# Substitutions in a minibinder against a Variovorax GAF domain-containing protein

Target, a GAF domain-containing protein from Variovorax: MSAREPILAAETFEGRLSHLSRLSVATAERSDADIHRSVGEVLQLVRDHLQMDVVFVSRFENGRRVFRHVEQDPAQPLLTVGHSDPLESSFCQRVVDGRMPQLVCDVARLPDAASLPPLPFRVGAHLSTPLVLRSGEIYGTFCCFSVAPNDALTERDLKRLRMASEMTARLIDRSSADSA

Starting binder: MFDDLDREFIRMMRDYLEDYRREMRRARHGDDRRRLRRRIEEDRRFFLELFRILWNAFNNDFQR

Co-folded model of the target and the binder:
């Protein structure tokens, strides 16, 4: 039974204030964990529906791309949460700058493929879109890729990714609400 | 903040419906229309699942 049932007396009023104070702290901590889980669910949904190997959210900070959320086959991990690389050497920066399309069926077929940064694994199909917070700040990117090319990808797949990115941005904004 | 989420979902739904209408108008053969309808149903499932995830995240207070 919830403690939200009616409060009937003056002593109840002071009890409500104490209760609300405690709930506020507990809600904040639970909200952050719930947001993290919800972002993971969004990544899983995208990976399942787009049939991609890896889906991730990166954050741009201090000139680096930091992997904040990753959904991939745990038996064959390609990315590690918390790891980072130089932002200027990432595909994510190229997408945000407009130097690389948001929808790429095969990275090897890009006109400037030879000038792309080297990677420790092959990337064939790559989709990426900026993750833009309510403030207009570019948090980073919402991305997915597969080792193999995927010529079946269409603008509808990019639209799904953009929908996921916008909603993930709202989840991230909620976890940052105390900074306003 | 919840109002902003609803507004964004409505906009995304409207864009999805416009794409659907455009694709259905272009699909002139029975097999093409059947395949398109199946693809759109899959997209609809994606959209509803995404909404469910966000709804749960923003409305934990209503878990009863």
């Amino acid at each position: 039974m919830s403690a939200r049932e009616p409060i009937l007396a003056a002593e109840t009023f002071e009890g409500r204030l104490s209760h609300l104070s405690r709930l506020s702290v507990a809600t904040a901590e639970r909200s952050d964990a719930d947001i993290h889980r919800s972002v993971g669910e969004v990544l899983q949904l995208v990976r399942d529906h787009l049939q991609m190997d890896v889906v991730f959210v990166s954050r741009f900070e201090n000139g680096r791309r930091v992997f904040r959320h990753v959904e991939q086959d745990p038996a064959q991990p390609l990315l590690t949460v918390g790891h980072s690389d130089p932002l200027e050497s990432s595909f994510c920066q190229r997408v945000v700058d407009g130097r690389m399309p948001q929808l790429v069926c095969d990275v090897a077929r890009l006109p400037d493929a030879a000038s792309l940064p080297p990677l420790p694994f092959r990337v064939g199909a790559h989709l990426s879109t900026p993750l833009v917070l309510r403030s207009g700040e570019i948090y980073g990117t919402f991305c997915c890729f597969s080792v193999a090319p995927n010529d079946a990808l269409t603008e509808r797949d990019l639209k799904r990714l953009r929908m996921a990115s916008e909603m993930t941005a709202r989840l991230i904004d909620r976890s940052s609400a105390d900074s306003a | 903040m919840f109002d902003d989420l609803d507004r964004e979902f409505i906009r995304m739904m409207r864009d999805y419906l416009e794409d659907y209408r455009r694709e259905m108008r272009r699909a002139r053969h029975g097999d093409d229309r059947r395949r398109l309808r199946r693809r759109i149903e899959e997209d609809r499932r994606f959209f509803l699942e995404l909404f469910r995830i966000l709804w749960n995240a923003f409305n934990n207070d209503f878990q009863r």

All structures and binding effects described here were computed, and none was measured.

## Round 1: E8L+I53T+A57V

E8L+I53T+A57V was predicted to weaken the complex. In the starting binder, E8 in helix 1 formed a salt bridge with target R170. In helix 2, I53 lay against target S38, E41, V42 and L45, while A57 grazed S38 and L171. The variant could not be placed reliably, so its contacts were unknown. Losing the salt bridge or putting a smaller, polar threonine against V42 and L45 may have been responsible. The starting design was kept.

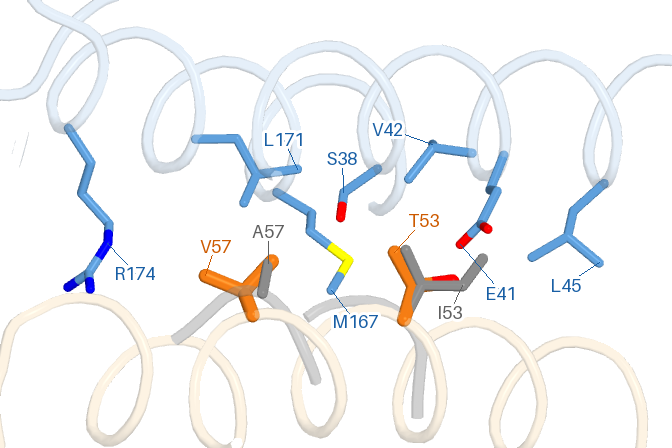
I53T and A57V near target S38, E41, V42, L45 and L171, with old side chains in gray, new ones in orange and target residues in blue. Dashes in these pictures mark polar contacts in a single prediction; the text follows the consensus of the predictions, so the two can differ.

## Round 2: L54F+N60Y

With L54F+N60Y, the computed outcome was little change in binding. In helix 2, F54 kept the leucine's contact with target M167 but lost L171. Y60 reached target T27, A28 and R30, whereas N60 had only brushed D34. The binder also moved, exchanging some helix 1 contacts. Gains and losses may have balanced, and neither substitution was retained.

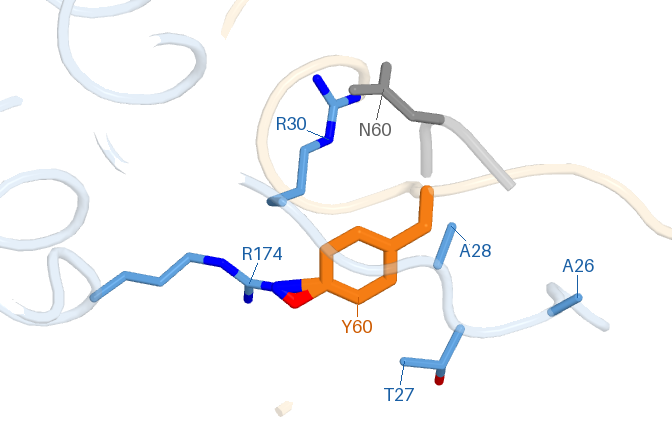
N60Y beside target T27, A28 and R30, with the old binder superposed on the new pose.

## Round 3: R39E+E42Q

The modelled R39E+E42Q variant seemed no different as a binder. At position 39 in helix 2, a like-charge pairing with target R156 became a salt bridge, while Q42 remained marginal, near target R160. The better charge match may have been offset as the binder repositioned and its L50 lost target M163 and A164. The pair was not adopted.

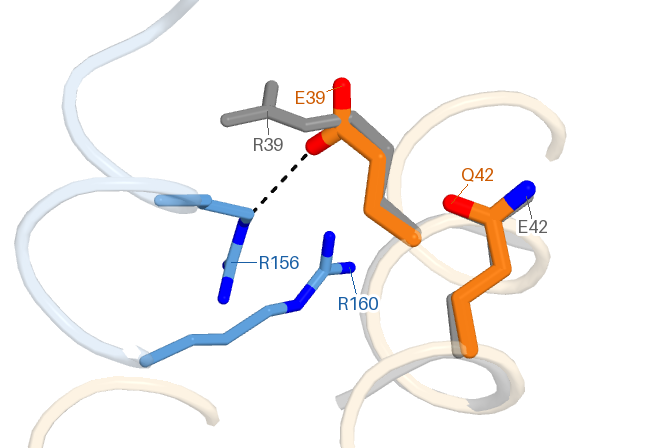
R39E and E42Q with target R156 and R160, the old binder overlaid on the new pose.

## Round 4: F9M+F46N

The predicted consequence of F9M+F46N was greatly weakened binding. Binder F9 had no stable target contact, but F46 in helix 2 sat against target L45, V46, H49 and R160. No dependable model of the complex emerged. Replacing a large nonpolar ring with a small amide was the likelier cause, although it was not tested alone. Both substitutions were discarded.

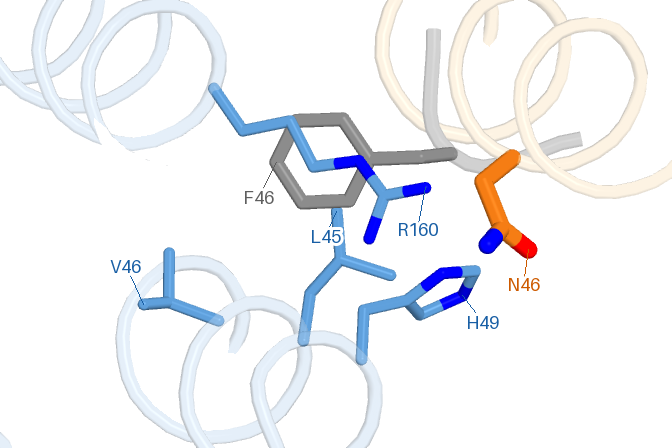
F46N among target L45, V46, H49 and R160, with the variant placed on the earlier pose.

## Round 5: E23K+L50F+I53V

E23K+L50F+I53V was expected to weaken the complex severely. Binder E23 had paired with target R156, and L50 had nestled among target V42, L45, M163, A164 and M167, next to the surface covered by binder I53. The variant's position was uncertain. Charge reversal at 23, crowding at 50 and reduced packing at 53 were all plausible causes, and the starting design stood.

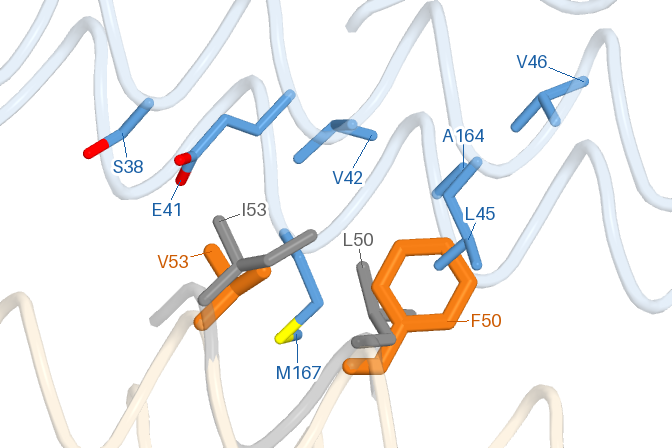
L50F and I53V near target V42, L45, A164 and M167, with the variant placed on the earlier pose.

## Round 6: F47M+L54F

F47M+L54F left predicted binding about the same. M47 preserved the phenylalanine's contact with target M163, suggesting that another nonpolar side chain could serve there. F54 again touched target M167 without L171, and a change in placement added helix 1 contacts with target E166 and R170. Neither substitution was carried forward.

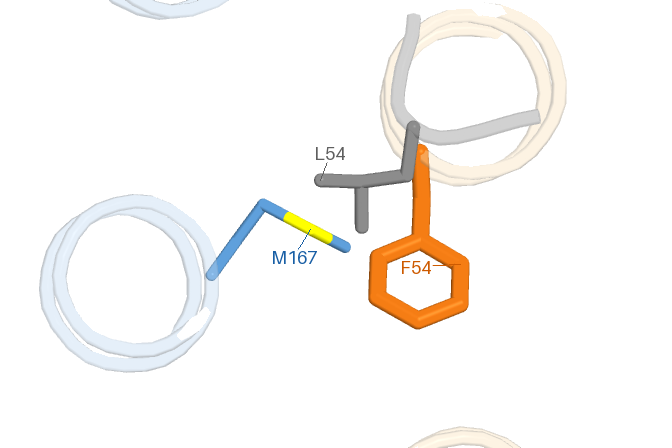
L54F against target M167, with the old binder superposed on the new pose.

## Round 7: M12E+D15S+L17N

The M12E+D15S+L17N variant, altered only in helix 1, appeared to bind comparably in the model. E12 kept the methionine's contact with target M163, lost M167 and sat near the like-charged E166. S15 gave up a faint contact with target K159, and N17 newly met target A10. As the binder moved, it also reached target F13, E14 and L17, perhaps compensating for the charge mismatch and the lost salt bridge from binder R11 to target E166. The set was not kept.

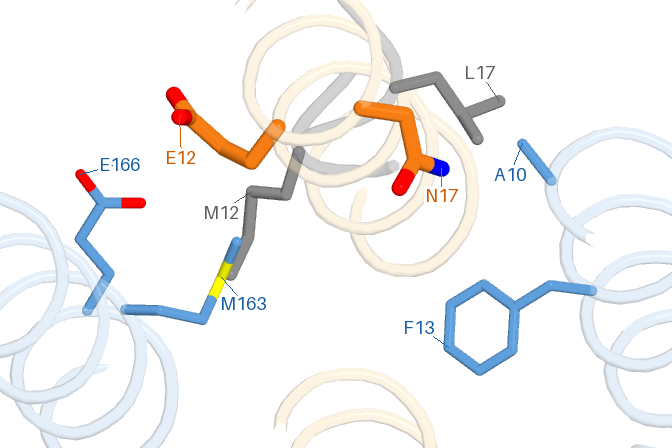
M12E and L17N with target A10, F13, M163 and E166, the old binder overlaid on the new pose.

## Round 8: E23N+R39G

The computed consequence of E23N+R39G was preserved binding. N23 lost the salt bridge to target R156, G39 removed the positive charge facing it, and binder D43 now packed against that arginine. An attraction and a repulsion may have cancelled, or both may have mattered little. The starting design remained the best so far.

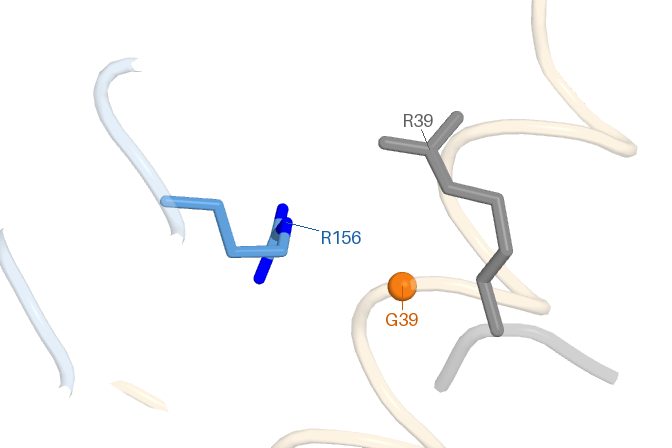
R39G beside target R156.

## Round 9: D4A+L54V+N60K

D4A+L54V+N60K was predicted to strengthen the complex. A4, like D4, only skimmed target R134, and V54 retained the leucine's contacts with target M167 and L171. Unlike the asparagine, K60 formed a salt bridge with target D34 and a hydrogen bond to the backbone of E29. In the altered arrangement, binder D6 paired with target R174 and binder W55 met target L20, though some helix 1 contacts were lost. The lysine offered a plausible but unisolated explanation. This variant became the best design so far.

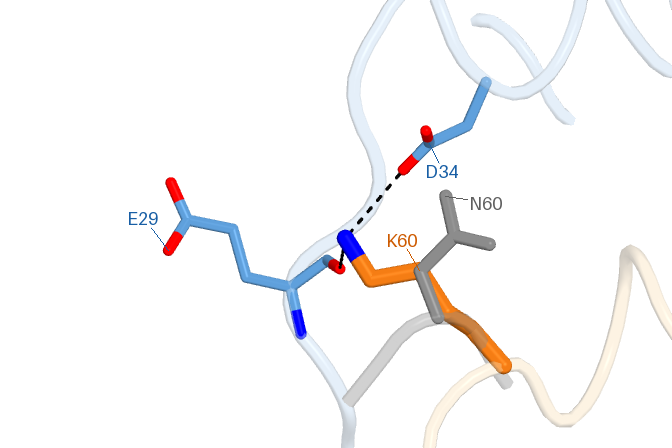
N60K with target E29 and D34, the old binder superposed on the new pose.

## Round 10: F2W+R44Q

With F2W+R44Q, the computed outcome was a decline in binding. In the binder's N-terminal loop, W2 lost the phenylalanine's contact with target S21. In helix 2, Q44 met target F13, whereas R44 had touched P6. The binder's displacement also separated its L5 and D6 from target R174 and its W55 from L20, which may have contributed. The round 9 design was kept.

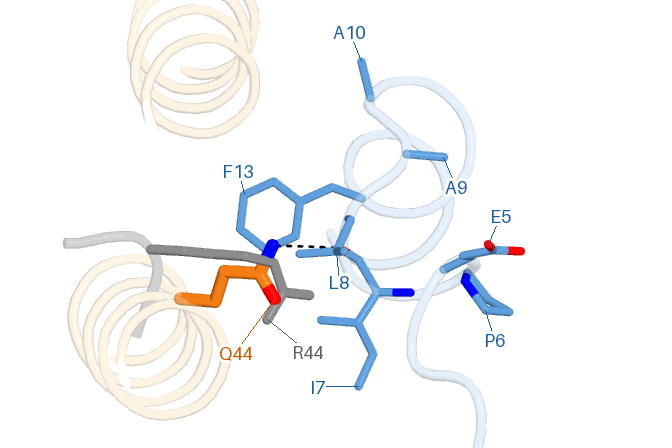
R44Q near target P6, F13 and neighbouring residues.

## Round 11: E42F+F51L

The modelled E42F+F51L variant seemed a weaker binder. F42 gained contact with target H49, but L51, also in helix 2, left the M163 and M167 surface that F51 had covered and met target F13 and L17. Salt bridges from binder D6 to target R174 and from binder E8 to target R134 disappeared, while others formed. Poorer coverage of the methionines was one possible cause. The pair was dropped.

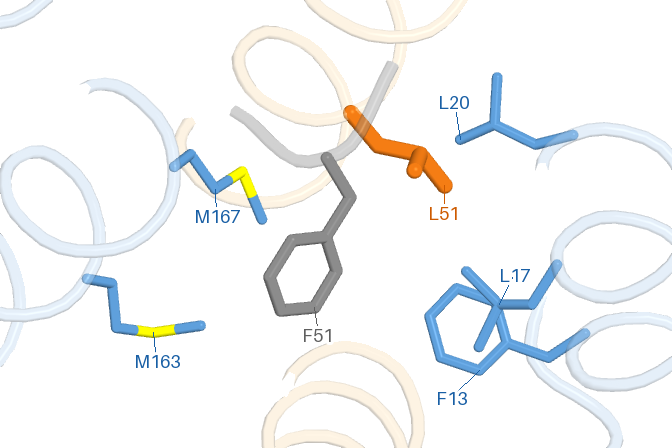
F51L among target F13, L17, L20, M163 and M167.

## Round 12: F46K+W55V

The predicted consequence of F46K+W55V was a large loss of binding. Binder F46 had occupied the target's L45, V46, H49 and R160 site, and W55 had covered target F13, L17 and L20. The variant had no trustworthy placement. A lysine beside nonpolar residues and an arginine was probably unfavourable, consistent with round 4, but removing the tryptophan could also have mattered. Neither substitution was retained.

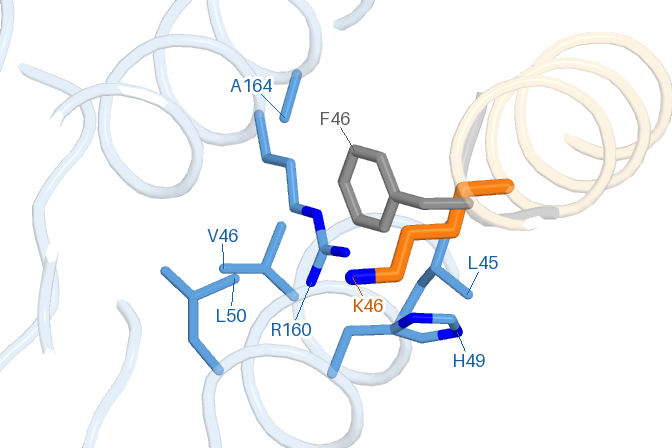
F46K near target L45, V46, H49 and R160, with the variant placed on the earlier pose.

## Round 13: E8L+F51L

E8L+F51L was expected to weaken the complex. L8 rested against target E166, M167 and R170 but could not reproduce the glutamate's salt bridges to R134 and R170. L51 made only slight contact with target M167, and the repositioned binder again lost its hold on target R174. Each substitution had now appeared twice in variants predicted to be weaker, though never alone. The round 9 design stayed.

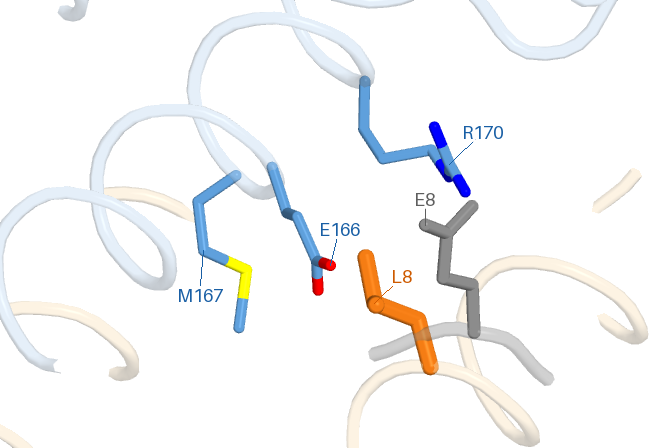
E8L with target E166, M167 and R170, the old binder overlaid on the new pose.

## Round 14: L5H+N59K

With L5H+N59K, the computed outcome was improved binding. L5, early in helix 1, had packed against target R134, D173 and R174. H5 lay among L133, R134, A169, R170 and D173, and hydrogen-bonded to E166, D173 and the R134 backbone. K59 made no persistent target contact, pointing to histidine's combination of packing and hydrogen bonding as the likelier cause. The binder resettled, with D3 pairing with target R134 and D6 switching from R174 to R170, while binder E8 lost its salt bridges. This became the best design so far.

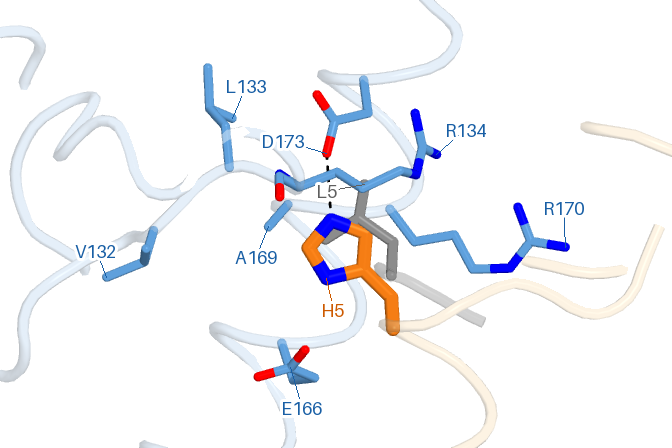
L5H among target L133, R134, E166, A169, R170 and D173, with the old binder superposed on the new pose.

## Round 15: E8D+F47Q+L50F

The modelled E8D+F47Q+L50F variant seemed a much weaker binder. Binder E8 had touched target E166, F47 had lain against R160 and M163, and L50 against V42, A164 and M167. No reliable complex was obtained. Polar glutamine may have suited position 47 less well than the methionine of round 6, and F50 may have been too bulky, as suspected in round 5. The set was discarded.

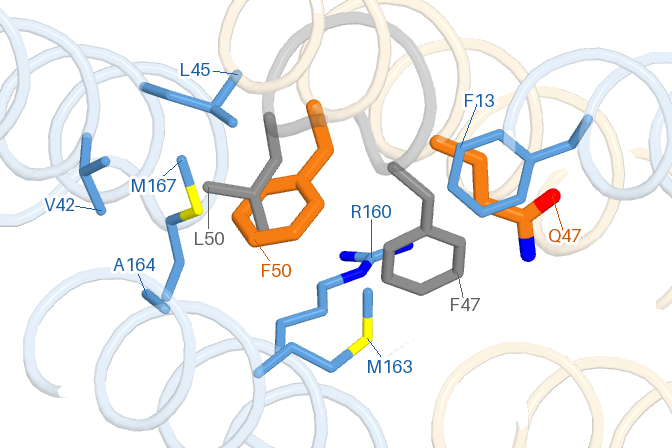
L50F and F47Q near target V42, R160, M163, A164 and M167.

## Round 16: D43E+L50R+F62K

The predicted consequence of D43E+L50R+F62K was sharply weakened binding. Binder D43 had formed a salt bridge with target R160, and F62 had only grazed target L23. The variant could not be positioned with confidence. Since E43 conserved the charge, an arginine in the nonpolar site of binder L50 was the leading suspect. The round 14 design was kept.

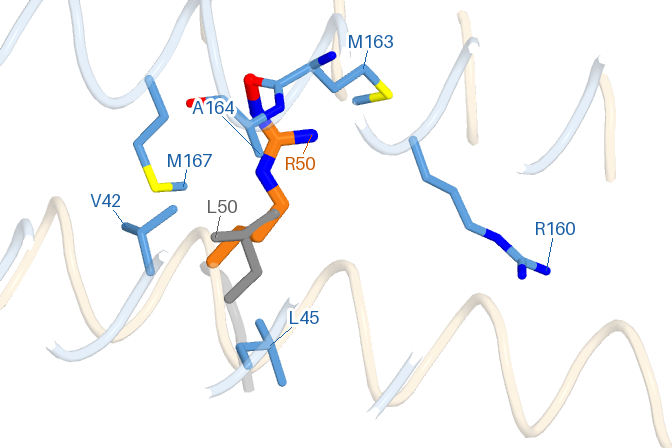
L50R near target V42, L45, M163, A164 and M167.

## Round 17: Y16L+D61L

Y16L+D61L was predicted to strengthen the complex. In helix 1, L16 gave up the tyrosine's contact with target R156 and lightly touched K159 and M163. Late in helix 2, L61 met target S31, replacing the aspartate's salt bridges to R30 and R174. With the binder's movement, K60 also lost its salt bridge to target D34 but still packed there. These contacts did not explain the gain. The variant became the best design so far.

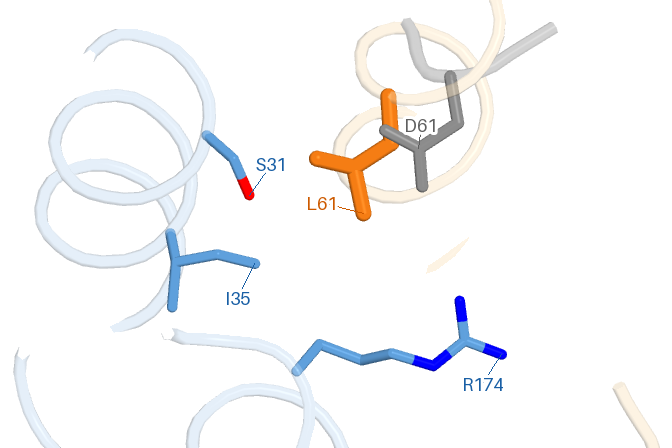
D61L with target S31, I35 and R174, the old binder overlaid on the new pose.

## Round 18: H5V+E42Q+R64Q

With H5V+E42Q+R64Q, the computed outcome was a steep decline in binding. V5 kept none of the histidine's packing or hydrogen bonds, and the displaced binder lost the D3 and D6 contacts with target R134 and R170. Q42 lacked the salt bridge that E42 had by then formed with target R156, while terminal residue 64 remained peripheral. Loss of the histidine probably dominated, in agreement with round 14, though E42Q may have contributed. The set was not adopted.

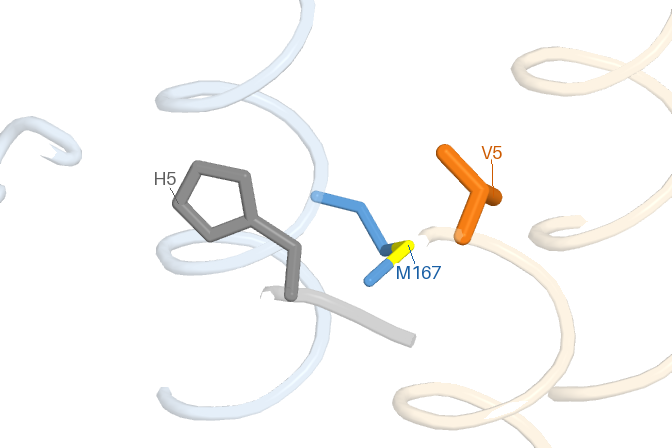
H5V with target M167, the old binder superposed on the new pose.

## The resulting design

The best design overall came from round 17 and carried D4A+L5H+Y16L+L54V+N59K+N60K+D61L. It was predicted to bind far better than the starting design, with a confidently modelled interface.

Final binder: MFDAHDREFIRMMRDLLEDYRREMRRARHGDDRRRLRRRIEEDRRFFLELFRIVWNAFKKLFQR

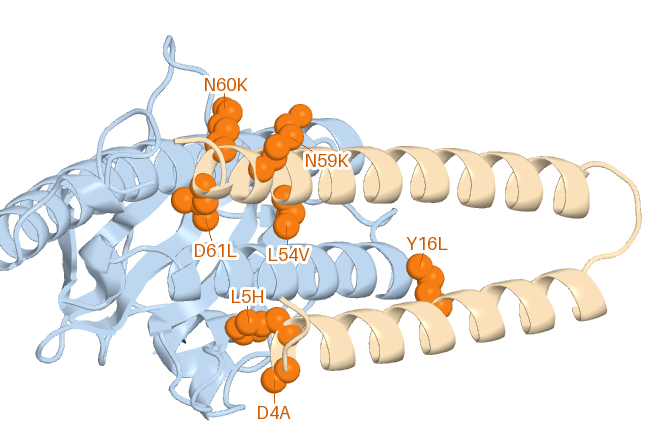
The whole final complex, with the target in pale blue, the binder in pale orange and side chains that differ from the start as orange spheres.

## What the predictions favoured

The predictions favoured a nonpolar face on binder helix 2, laid across the target helices bearing V42 and L45 and bearing M163, M167 and L171. This face comprised an aromatic F46, leucine at 50, isoleucine at 53 and a nonpolar residue at 47, with valine, leucine or phenylalanine tolerated at 54. Binder F9, M12, M13 and F58 extended the packing. Every variant altered at 46, 50 or 53 had weaker predicted binding, as did both containing F51L, although other substitutions always accompanied them.

At the binder's N-terminal end, the models favoured histidine at 5, hydrogen-bonded to target E166, D173 and the R134 backbone, with acidic D3 and D6 facing target R134 and R170. Binder D19, E42 and D43 similarly complemented target K159, R156 and R160. Additional salt bridges did not guarantee stronger predicted binding, however, and K60 and L61 ended up packed against target D34 and S31 without any.

The changes to avoid, on these predictions, were polar or charged residues at 46, bulkier or charged residues at 50, smaller residues at 51 or 53, and a side chain at 5 unable to hydrogen-bond.